Scientist: What is the target, and where is the site?

Colleague: It is a DUF3788 domain-containing protein from Eggerthellaceae. The site spans helices and loops, mixing acidic side chains with hydrophobic ones.

Scientist: The target sequence is: MAAWHELFPLDREPTMEDIAGYIDHPLWDAFTAFVDESYGAKPRIEYSRCGGAPGWNVKYKARGRALCTVYPRDGFFICMVSVGSKEKDEAEALLATADPYVRALYERSADSSMGRWLMIEITSEGILRDAEALMLLRAAPKGARS

The starting antibody Fv is: VH: QVQLQESGPGLVKPSETLSLTCTVSGFSLSNLELHWVRQAPGKGLEWLGVIRLYGRIRYNTPFTSRLTISVDTSKNQFSLKLSSVTAADTAVYYCARSKKRVIEHWGQGTLVTVSS VL: EIVLTQSPDFQSVTPKEKVTITCRASQSVMKYLHWYQQKPDQSPKLLIKHGSTLESGIPSRFSGSGSGTDFTLTINSLEAEDAATYYCQQSFLYPRTFGQGTKLEIK

Folding the sequences together gives this model.
């Protein structure tokens, strides 16, 4: 089974269609619809040489804020979301009723002055909803007033 | 238009290998997700496996040790091999094409009978 | 593995009547549930995709509804040509799975 970075090395940038085809999971369609509907954010496809996650990834921003970075995998994707000090209390309240996987991931993550960085493997609808909720804490949807 | 045609022997002896070929026309195989589905006489539809984009294959769990799915893009052929067959493998075998996770084109099917 | 359970297994109906067939999934498939019609000695034919989207060329008397675990195929004003076996099929996870089928006969 060919790994993502082997199919799409640095000199072969994928399209969004290539990414969707590699992931091959309806949760990817649900996630991209959420980002478009909530933020209207355009994907940026960027290459990373990070040893634990080499290859092309997808970054989303809304109004100058980073929303997430997505790492394509075979049959799922990883959504990296940060929880900063401003979001910590609300995030912990949200995570009290979240999927046990997401809560455990949060609890074992390093808590630094730069916040926590969660590499969430999106493998179920519940996990997806938790990741999206954390993104909403990170940045409000377009047209929202707080 | 995508056209799918199954071919192969209609009769296979128990313990031997069932071999089928699906000839695909109308599109390049590299752009297709292709499935094998079977139906025992008088029974429901049973999904066997798929070759997905980038050559990635998934098999239905009961068949992982006996089933081989392959593609030959130079011949536009999509193939199935099922080893160690028994009478329980008697069925109509369909090849089918999916797009956006929906199986929308089916071959006409070919009956394979497993009998001494 | 996602098990799809159809109801009823068999139904004998009068032409022009409304027919409802249900499909229940053992876990959520979101909208990734599709309906097929199969007449004797024929290949399956796609009717409804993604829960409720009618396939091109399929008569408007067919409709689908539902999401998650509970799905319904409806045939409004049944025609004689609708005598067939109907299958639901999910594409949310591998392996792909079919319901056991619902056979409709016309009285």

Colleague: All structures and binding outcomes here are computed, not measured. Numbering is sequential along each chain. I mark binder residues VH or VL; unmarked residues are the target's. The baseline is the best design so far.

Scientist: For binding, is VH Y54R, in CDR-H2, an upgrade or a downgrade?

Colleague: A predicted downgrade. The tyrosine rests against L7, F8 and Y22 and hydrogen-bonds to D18's side chain and backbone. Arginine offers only a salt bridge to D18, and VH R52 loses its bridge to D74. The new charge pair apparently cannot replace the ring's packing.

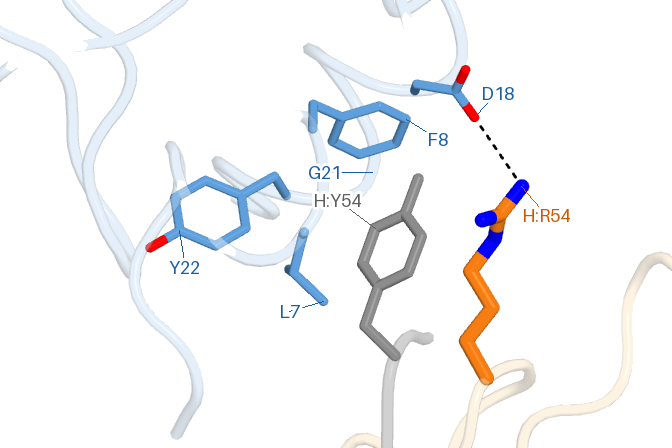
VH Y54R near target L7, F8, D18 and Y22, with the old side chain gray, the new one orange and target residues blue. Only one of the repeated predictions is pictured each time, with dashes for its possible hydrogen bonds; the description keeps to bonds found in a majority of the models.

Scientist: Is the VH Y54T candidate a weaker or stronger partner?

Colleague: Weaker, the prediction suggests. Threonine makes no lasting contact, probably being too short to reach the hydrophobic patch. VH R56 gains a salt bridge to D24 but loses its hydrogen bond to G21, and the bridge from VH R52 to D74 goes again.

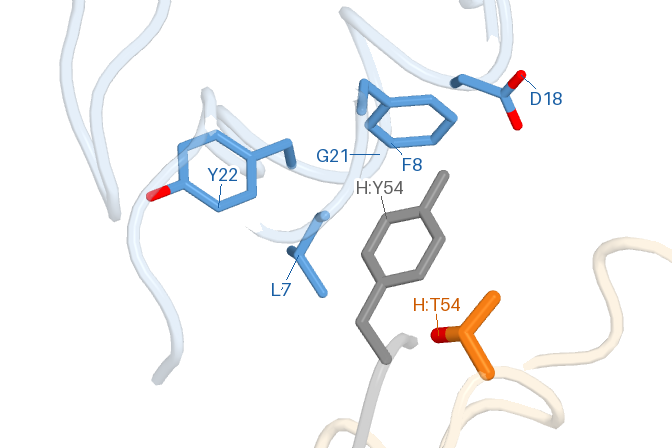
VH Y54T near target L7, F8, D18 and Y22.

Scientist: Is VL F92V, in CDR-L3, likely to make the binder stickier?

Colleague: No, it is predicted to be less sticky. Phenylalanine covers H25 and P26, while the smaller valine reaches only P26. Other contacts shift too, including the loss of a salt bridge from VH R101 to D29.

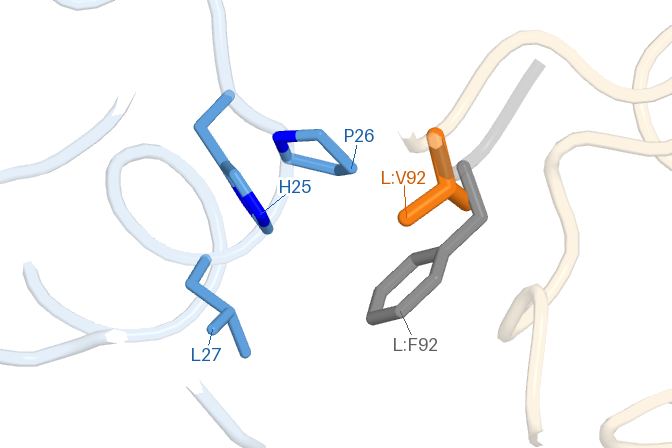
VL F92V beside target H25, P26 and L27.

Scientist: Would VH E33Y + VH Y54F bind any differently from the baseline?

Colleague: Yes, more strongly in the model, so this becomes the baseline. VH E33, in CDR-H1, puts a negative charge near D24; tyrosine removes it and just grazes G21 and D24. VH F54 gives up the hydrogen bonds to D18 but lies against it, along with L7, F8 and Y22. Less repulsion and a more hydrophobic ring could both help, but neither is tested alone.

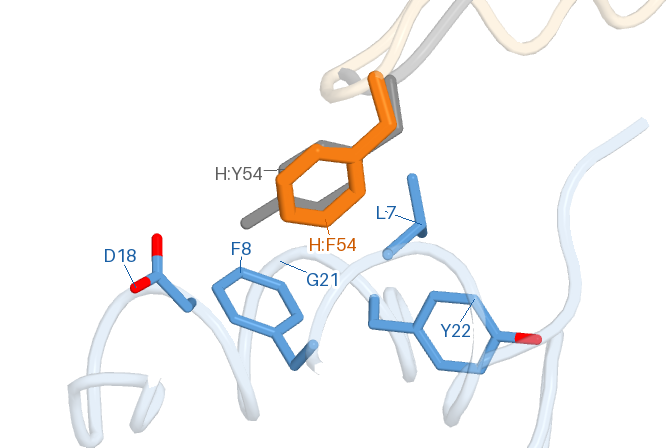
VH Y54F near target L7, F8, D18 and Y22.

Scientist: Is binding lower or higher after VH R56N + VL S91I?

Colleague: Lower, as computed. VH R56, in CDR-H2, hydrogen-bonds to the backbones of G21 and Y22 and pairs with D74. Asparagine only touches M1 and hydrogen-bonds to D74, while VH R52 loses both its salt bridges. VL position 91, in CDR-L3, merely brushes P26 either way. The contacts suggest the missing arginine matters, though the replacements are not separated.

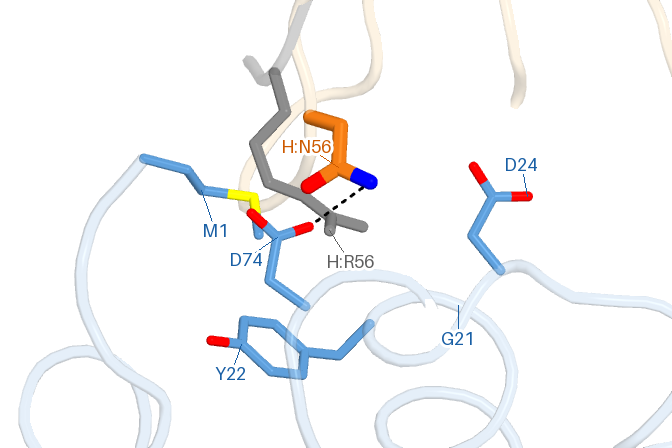
VH R56N among target M1, G21, Y22, D24 and D74.

Scientist: Is VH R56Y an upgrade or a downgrade?

Colleague: A large predicted downgrade. No reliable bound arrangement emerges, so tyrosine's contacts are unknown. It does lack the positive charge that pairs arginine with D74.

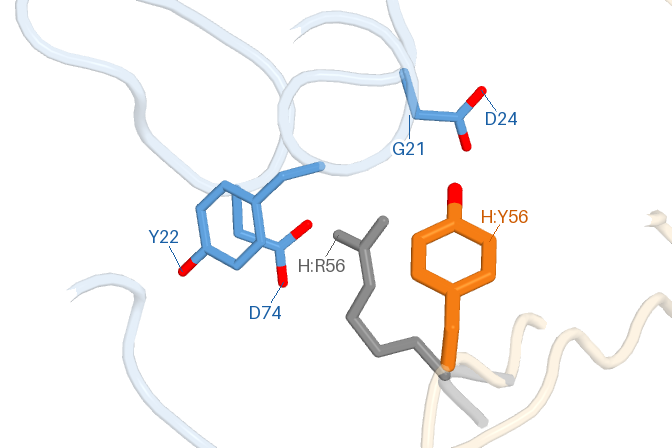
VH R56Y laid onto the earlier design's pose, near target G21, Y22, D24 and D74.

Scientist: Does VL S91Y make a weaker or stronger partner?

Colleague: Stronger, by the prediction, and it joins the baseline. Tyrosine, like serine, only skims P26, so the contacts do not explain the gain.

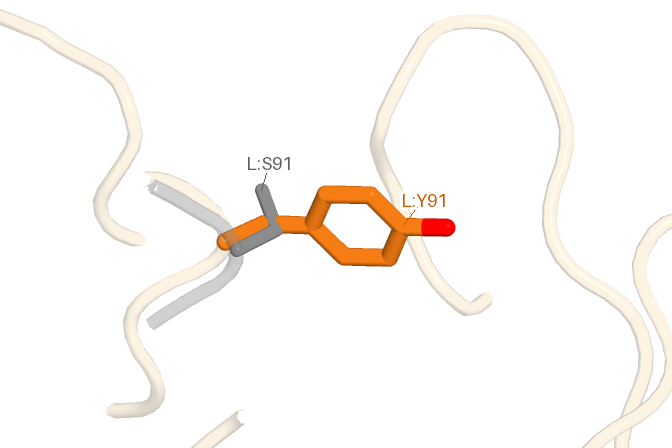
VL S91Y, with no target residue close enough to be drawn.

Scientist: Is VH Y33E + VH F54Y likely to make it stickier?

Colleague: No, it is expected to be far less sticky. Restoring the starting residues swaps a ring lying on D24 for a like charge beside it. VH Y54 hydrogen-bonds to D18 but loses the packing against Y22, and VH R52 loses its bridge to D74. This supports the earlier pair without showing which member matters more.

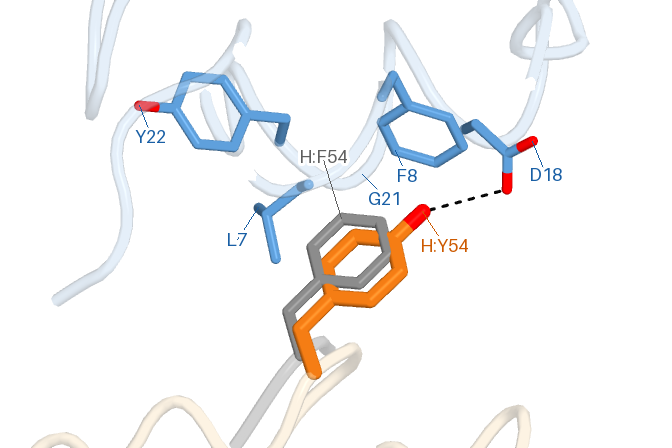
VH F54Y near target L7, F8, D18 and Y22.

Scientist: Would VL F92D bind any differently from the baseline?

Colleague: Yes, far more weakly in the prediction, with no trustworthy placement on the target. Phenylalanine spans H25, P26 and L27, a largely nonpolar surface that probably suits a small, charged aspartate poorly.

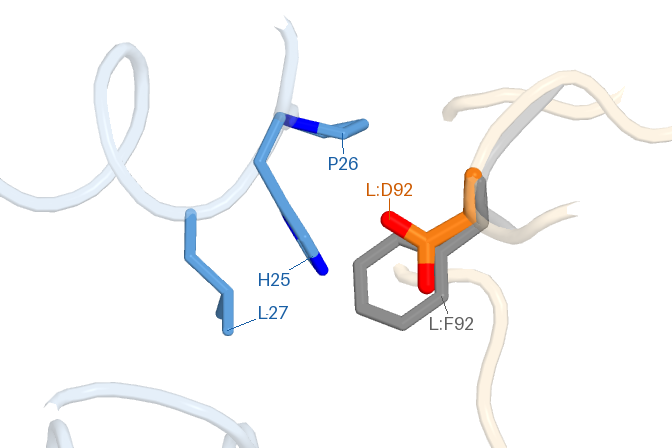
VL F92D laid onto the earlier design's pose, beside target H25, P26 and L27.

Scientist: Is binding lower or higher after VH R56V?

Colleague: Much lower, as modelled. Arginine's backbone hydrogen bonds, D74 salt bridge and packing against M1 and Y22 give way to glancing contact with G21 and D24. VH R52 also loses both salt bridges and VH L53 leaves G21, suggesting that VH R56 helps seat the whole loop.

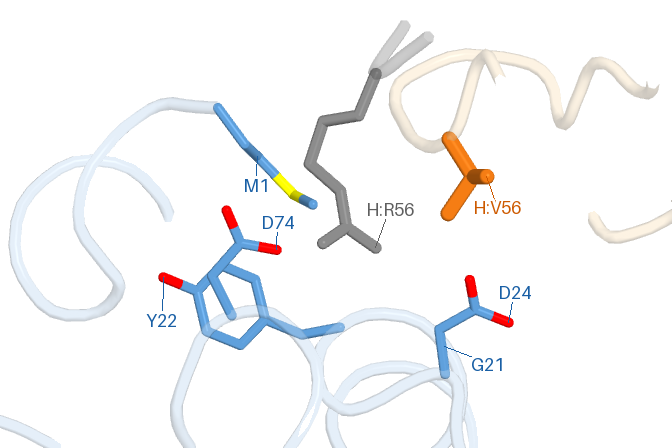
VH R56V among target M1, G21, Y22, D24 and D74.

Scientist: Is VL M30K, in CDR-L1, an upgrade or a downgrade?

Colleague: A large computed downgrade. Lysine keeps methionine's packing against E125 and adds a salt bridge. However, VL S28 loses its hydrogen bond to E125, VL F92 leaves L27, and VH F54 leaves D18. The bridge may not repay those losses and the cost of pulling water away from the charges.

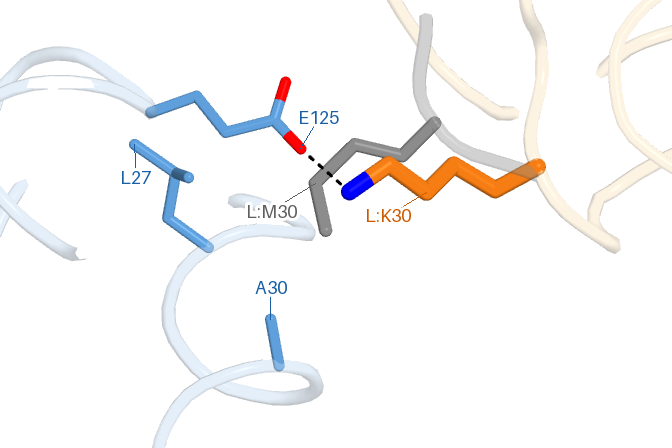
VL M30K near target L27, A30 and E125.

Scientist: Is the VH F54L candidate a weaker or stronger partner?

Colleague: Weaker, according to the model. Phenylalanine touches L7, F8, D18 and Y22, whereas leucine keeps only F8. Being hydrophobic seems insufficient without the broad ring.

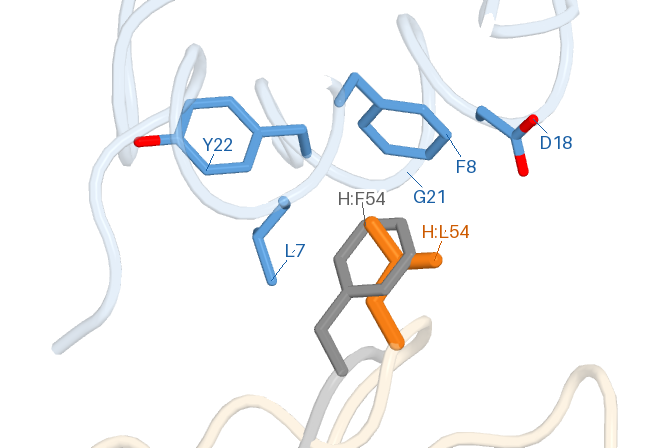
VH F54L near target L7, F8, D18 and Y22.

Scientist: Is VL Y32E, in CDR-L1, likely to make the binder stickier?

Colleague: No, less sticky is the prediction. Both residues sit against P26, but VH R101 loses its hold on H25 and VL F92 slips off L27. An added negative charge near D29 may also be unfavorable.

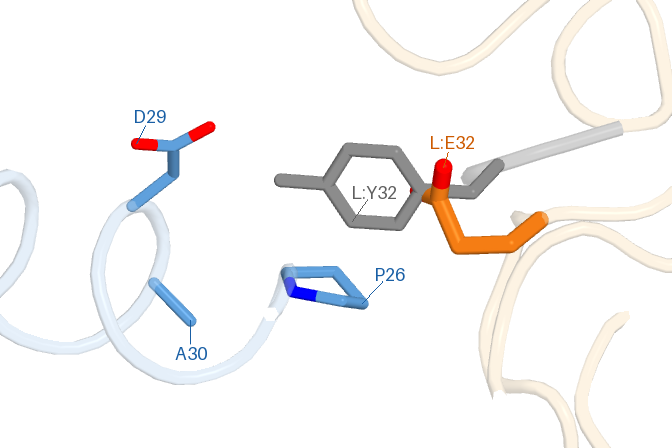
VL Y32E beside target P26, D29 and A30.

Scientist: Would VH F54M bind any differently?

Colleague: Yes, more weakly, as computed. Methionine keeps none of the ring's contacts steadily, perhaps because a flexible chain settles onto this patch less readily than a flat, rigid ring.

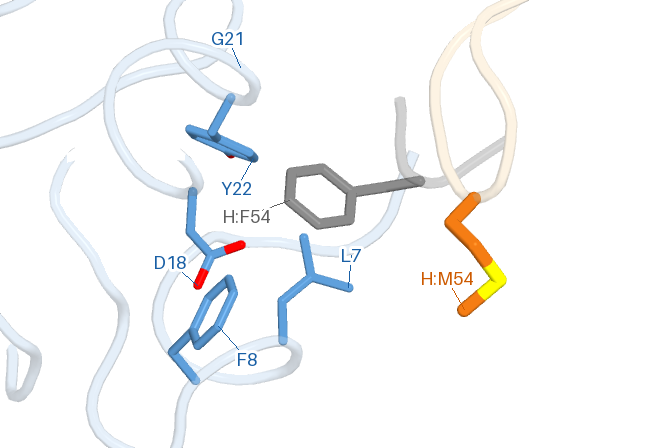
VH F54M near target L7, F8, D18 and Y22.

Scientist: Is binding lower or higher after VH Y33D + VL F92Y?

Colleague: Lower, in the prediction. VH D33 loses the packing against D24 and returns an acid to an acidic neighborhood. VL Y92 retains H25 and P26 but not L27. VH R56 gains a bridge to D24 while VH R52 loses one to D74. Either replacement, or both, could be responsible.

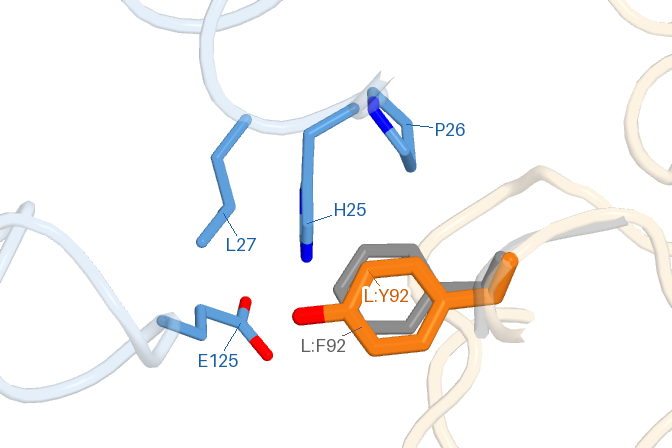
VL F92Y near target H25, P26, L27 and E125.

Scientist: Is VH R101Y, in CDR-H3, an upgrade or a downgrade?

Colleague: A predicted upgrade, and it is carried forward. Arginine forms salt bridges with D24 and D29 and contacts H25 and P26. Tyrosine keeps only the packing against P26 and D29, but VL Y32 now touches and hydrogen-bonds to D29. The two rings may fit this spot well enough to outweigh the lost charge pairs.

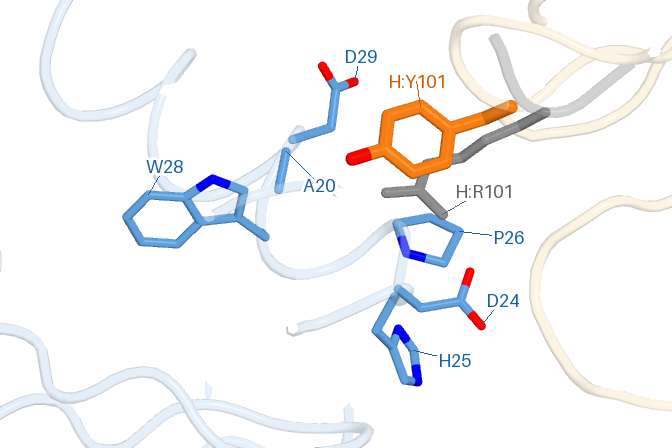
VH R101Y near target D24, H25, P26 and D29.

Scientist: Does neighboring VH V102A make a weaker or stronger partner?

Colleague: Weaker, the model indicates. Neither side chain holds a contact with the target, yet VH Y33 loses its hydrogen bond to G21's backbone and VL Y32 lets go of D29. Valine may help position the residues that do make contact.

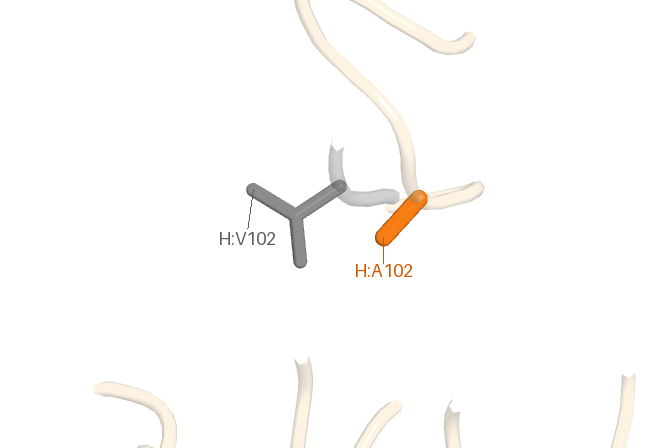
VH V102A, with no target residue close enough to be drawn.

Scientist: Which design is best overall?

Colleague: The one carrying VH E33Y + VH Y54F + VH R101Y + VL S91Y. Its predicted binding is far better than the starting design's, and its interface is modelled with confidence.

Its sequence is: VH: QVQLQESGPGLVKPSETLSLTCTVSGFSLSNLYLHWVRQAPGKGLEWLGVIRLFGRIRYNTPFTSRLTISVDTSKNQFSLKLSSVTAADTAVYYCARSKKYVIEHWGQGTLVTVSS VL: EIVLTQSPDFQSVTPKEKVTITCRASQSVMKYLHWYQQKPDQSPKLLIKHGSTLESGIPSRFSGSGSGTDFTLTINSLEAEDAATYYCQQYFLYPRTFGQGTKLEIK

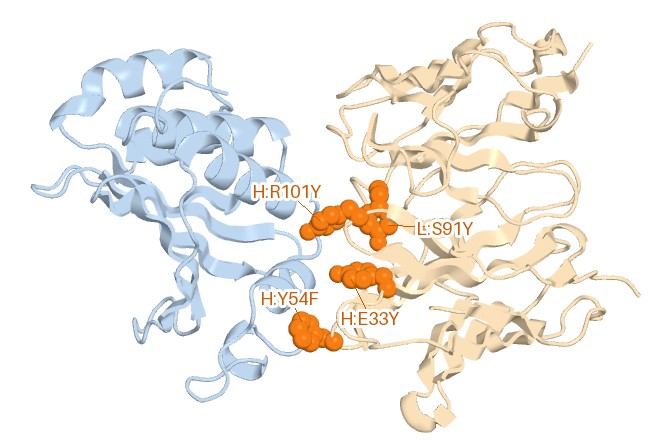
The whole final complex, with the target pale blue, the binder pale orange and side chains that differ from the start as orange spheres.

Scientist: So what does this target want from a binder?

Colleague: The predictions favor aromatic rings on two patches: VH F54 against L7, F8 and Y22, and VL F92 across H25, P26 and L27. They favor arginine at VH 56, reaching both D74 and the backbone of G21 and Y22. Around D24, the best design combines a salt bridge from VH R52 with hydrogen bonds from VH Y33 and VL Y94. Tyrosines at VH 101 and VL 32 suit P26 and D29, while VL S28 and VL M30 meet E125. VL Y91 and VH V102 are favored despite little direct contact.

The predictions argue against nonaromatic side chains at VH 54 or VL 92, against replacing VH R56, and against acids at VL 32, VL 92 and probably VH 33. Positive charge is not automatically useful on this acidic site: VH R54, VH R101 and VL K30 all form salt bridges, yet each is predicted to bind less well than a neutral alternative.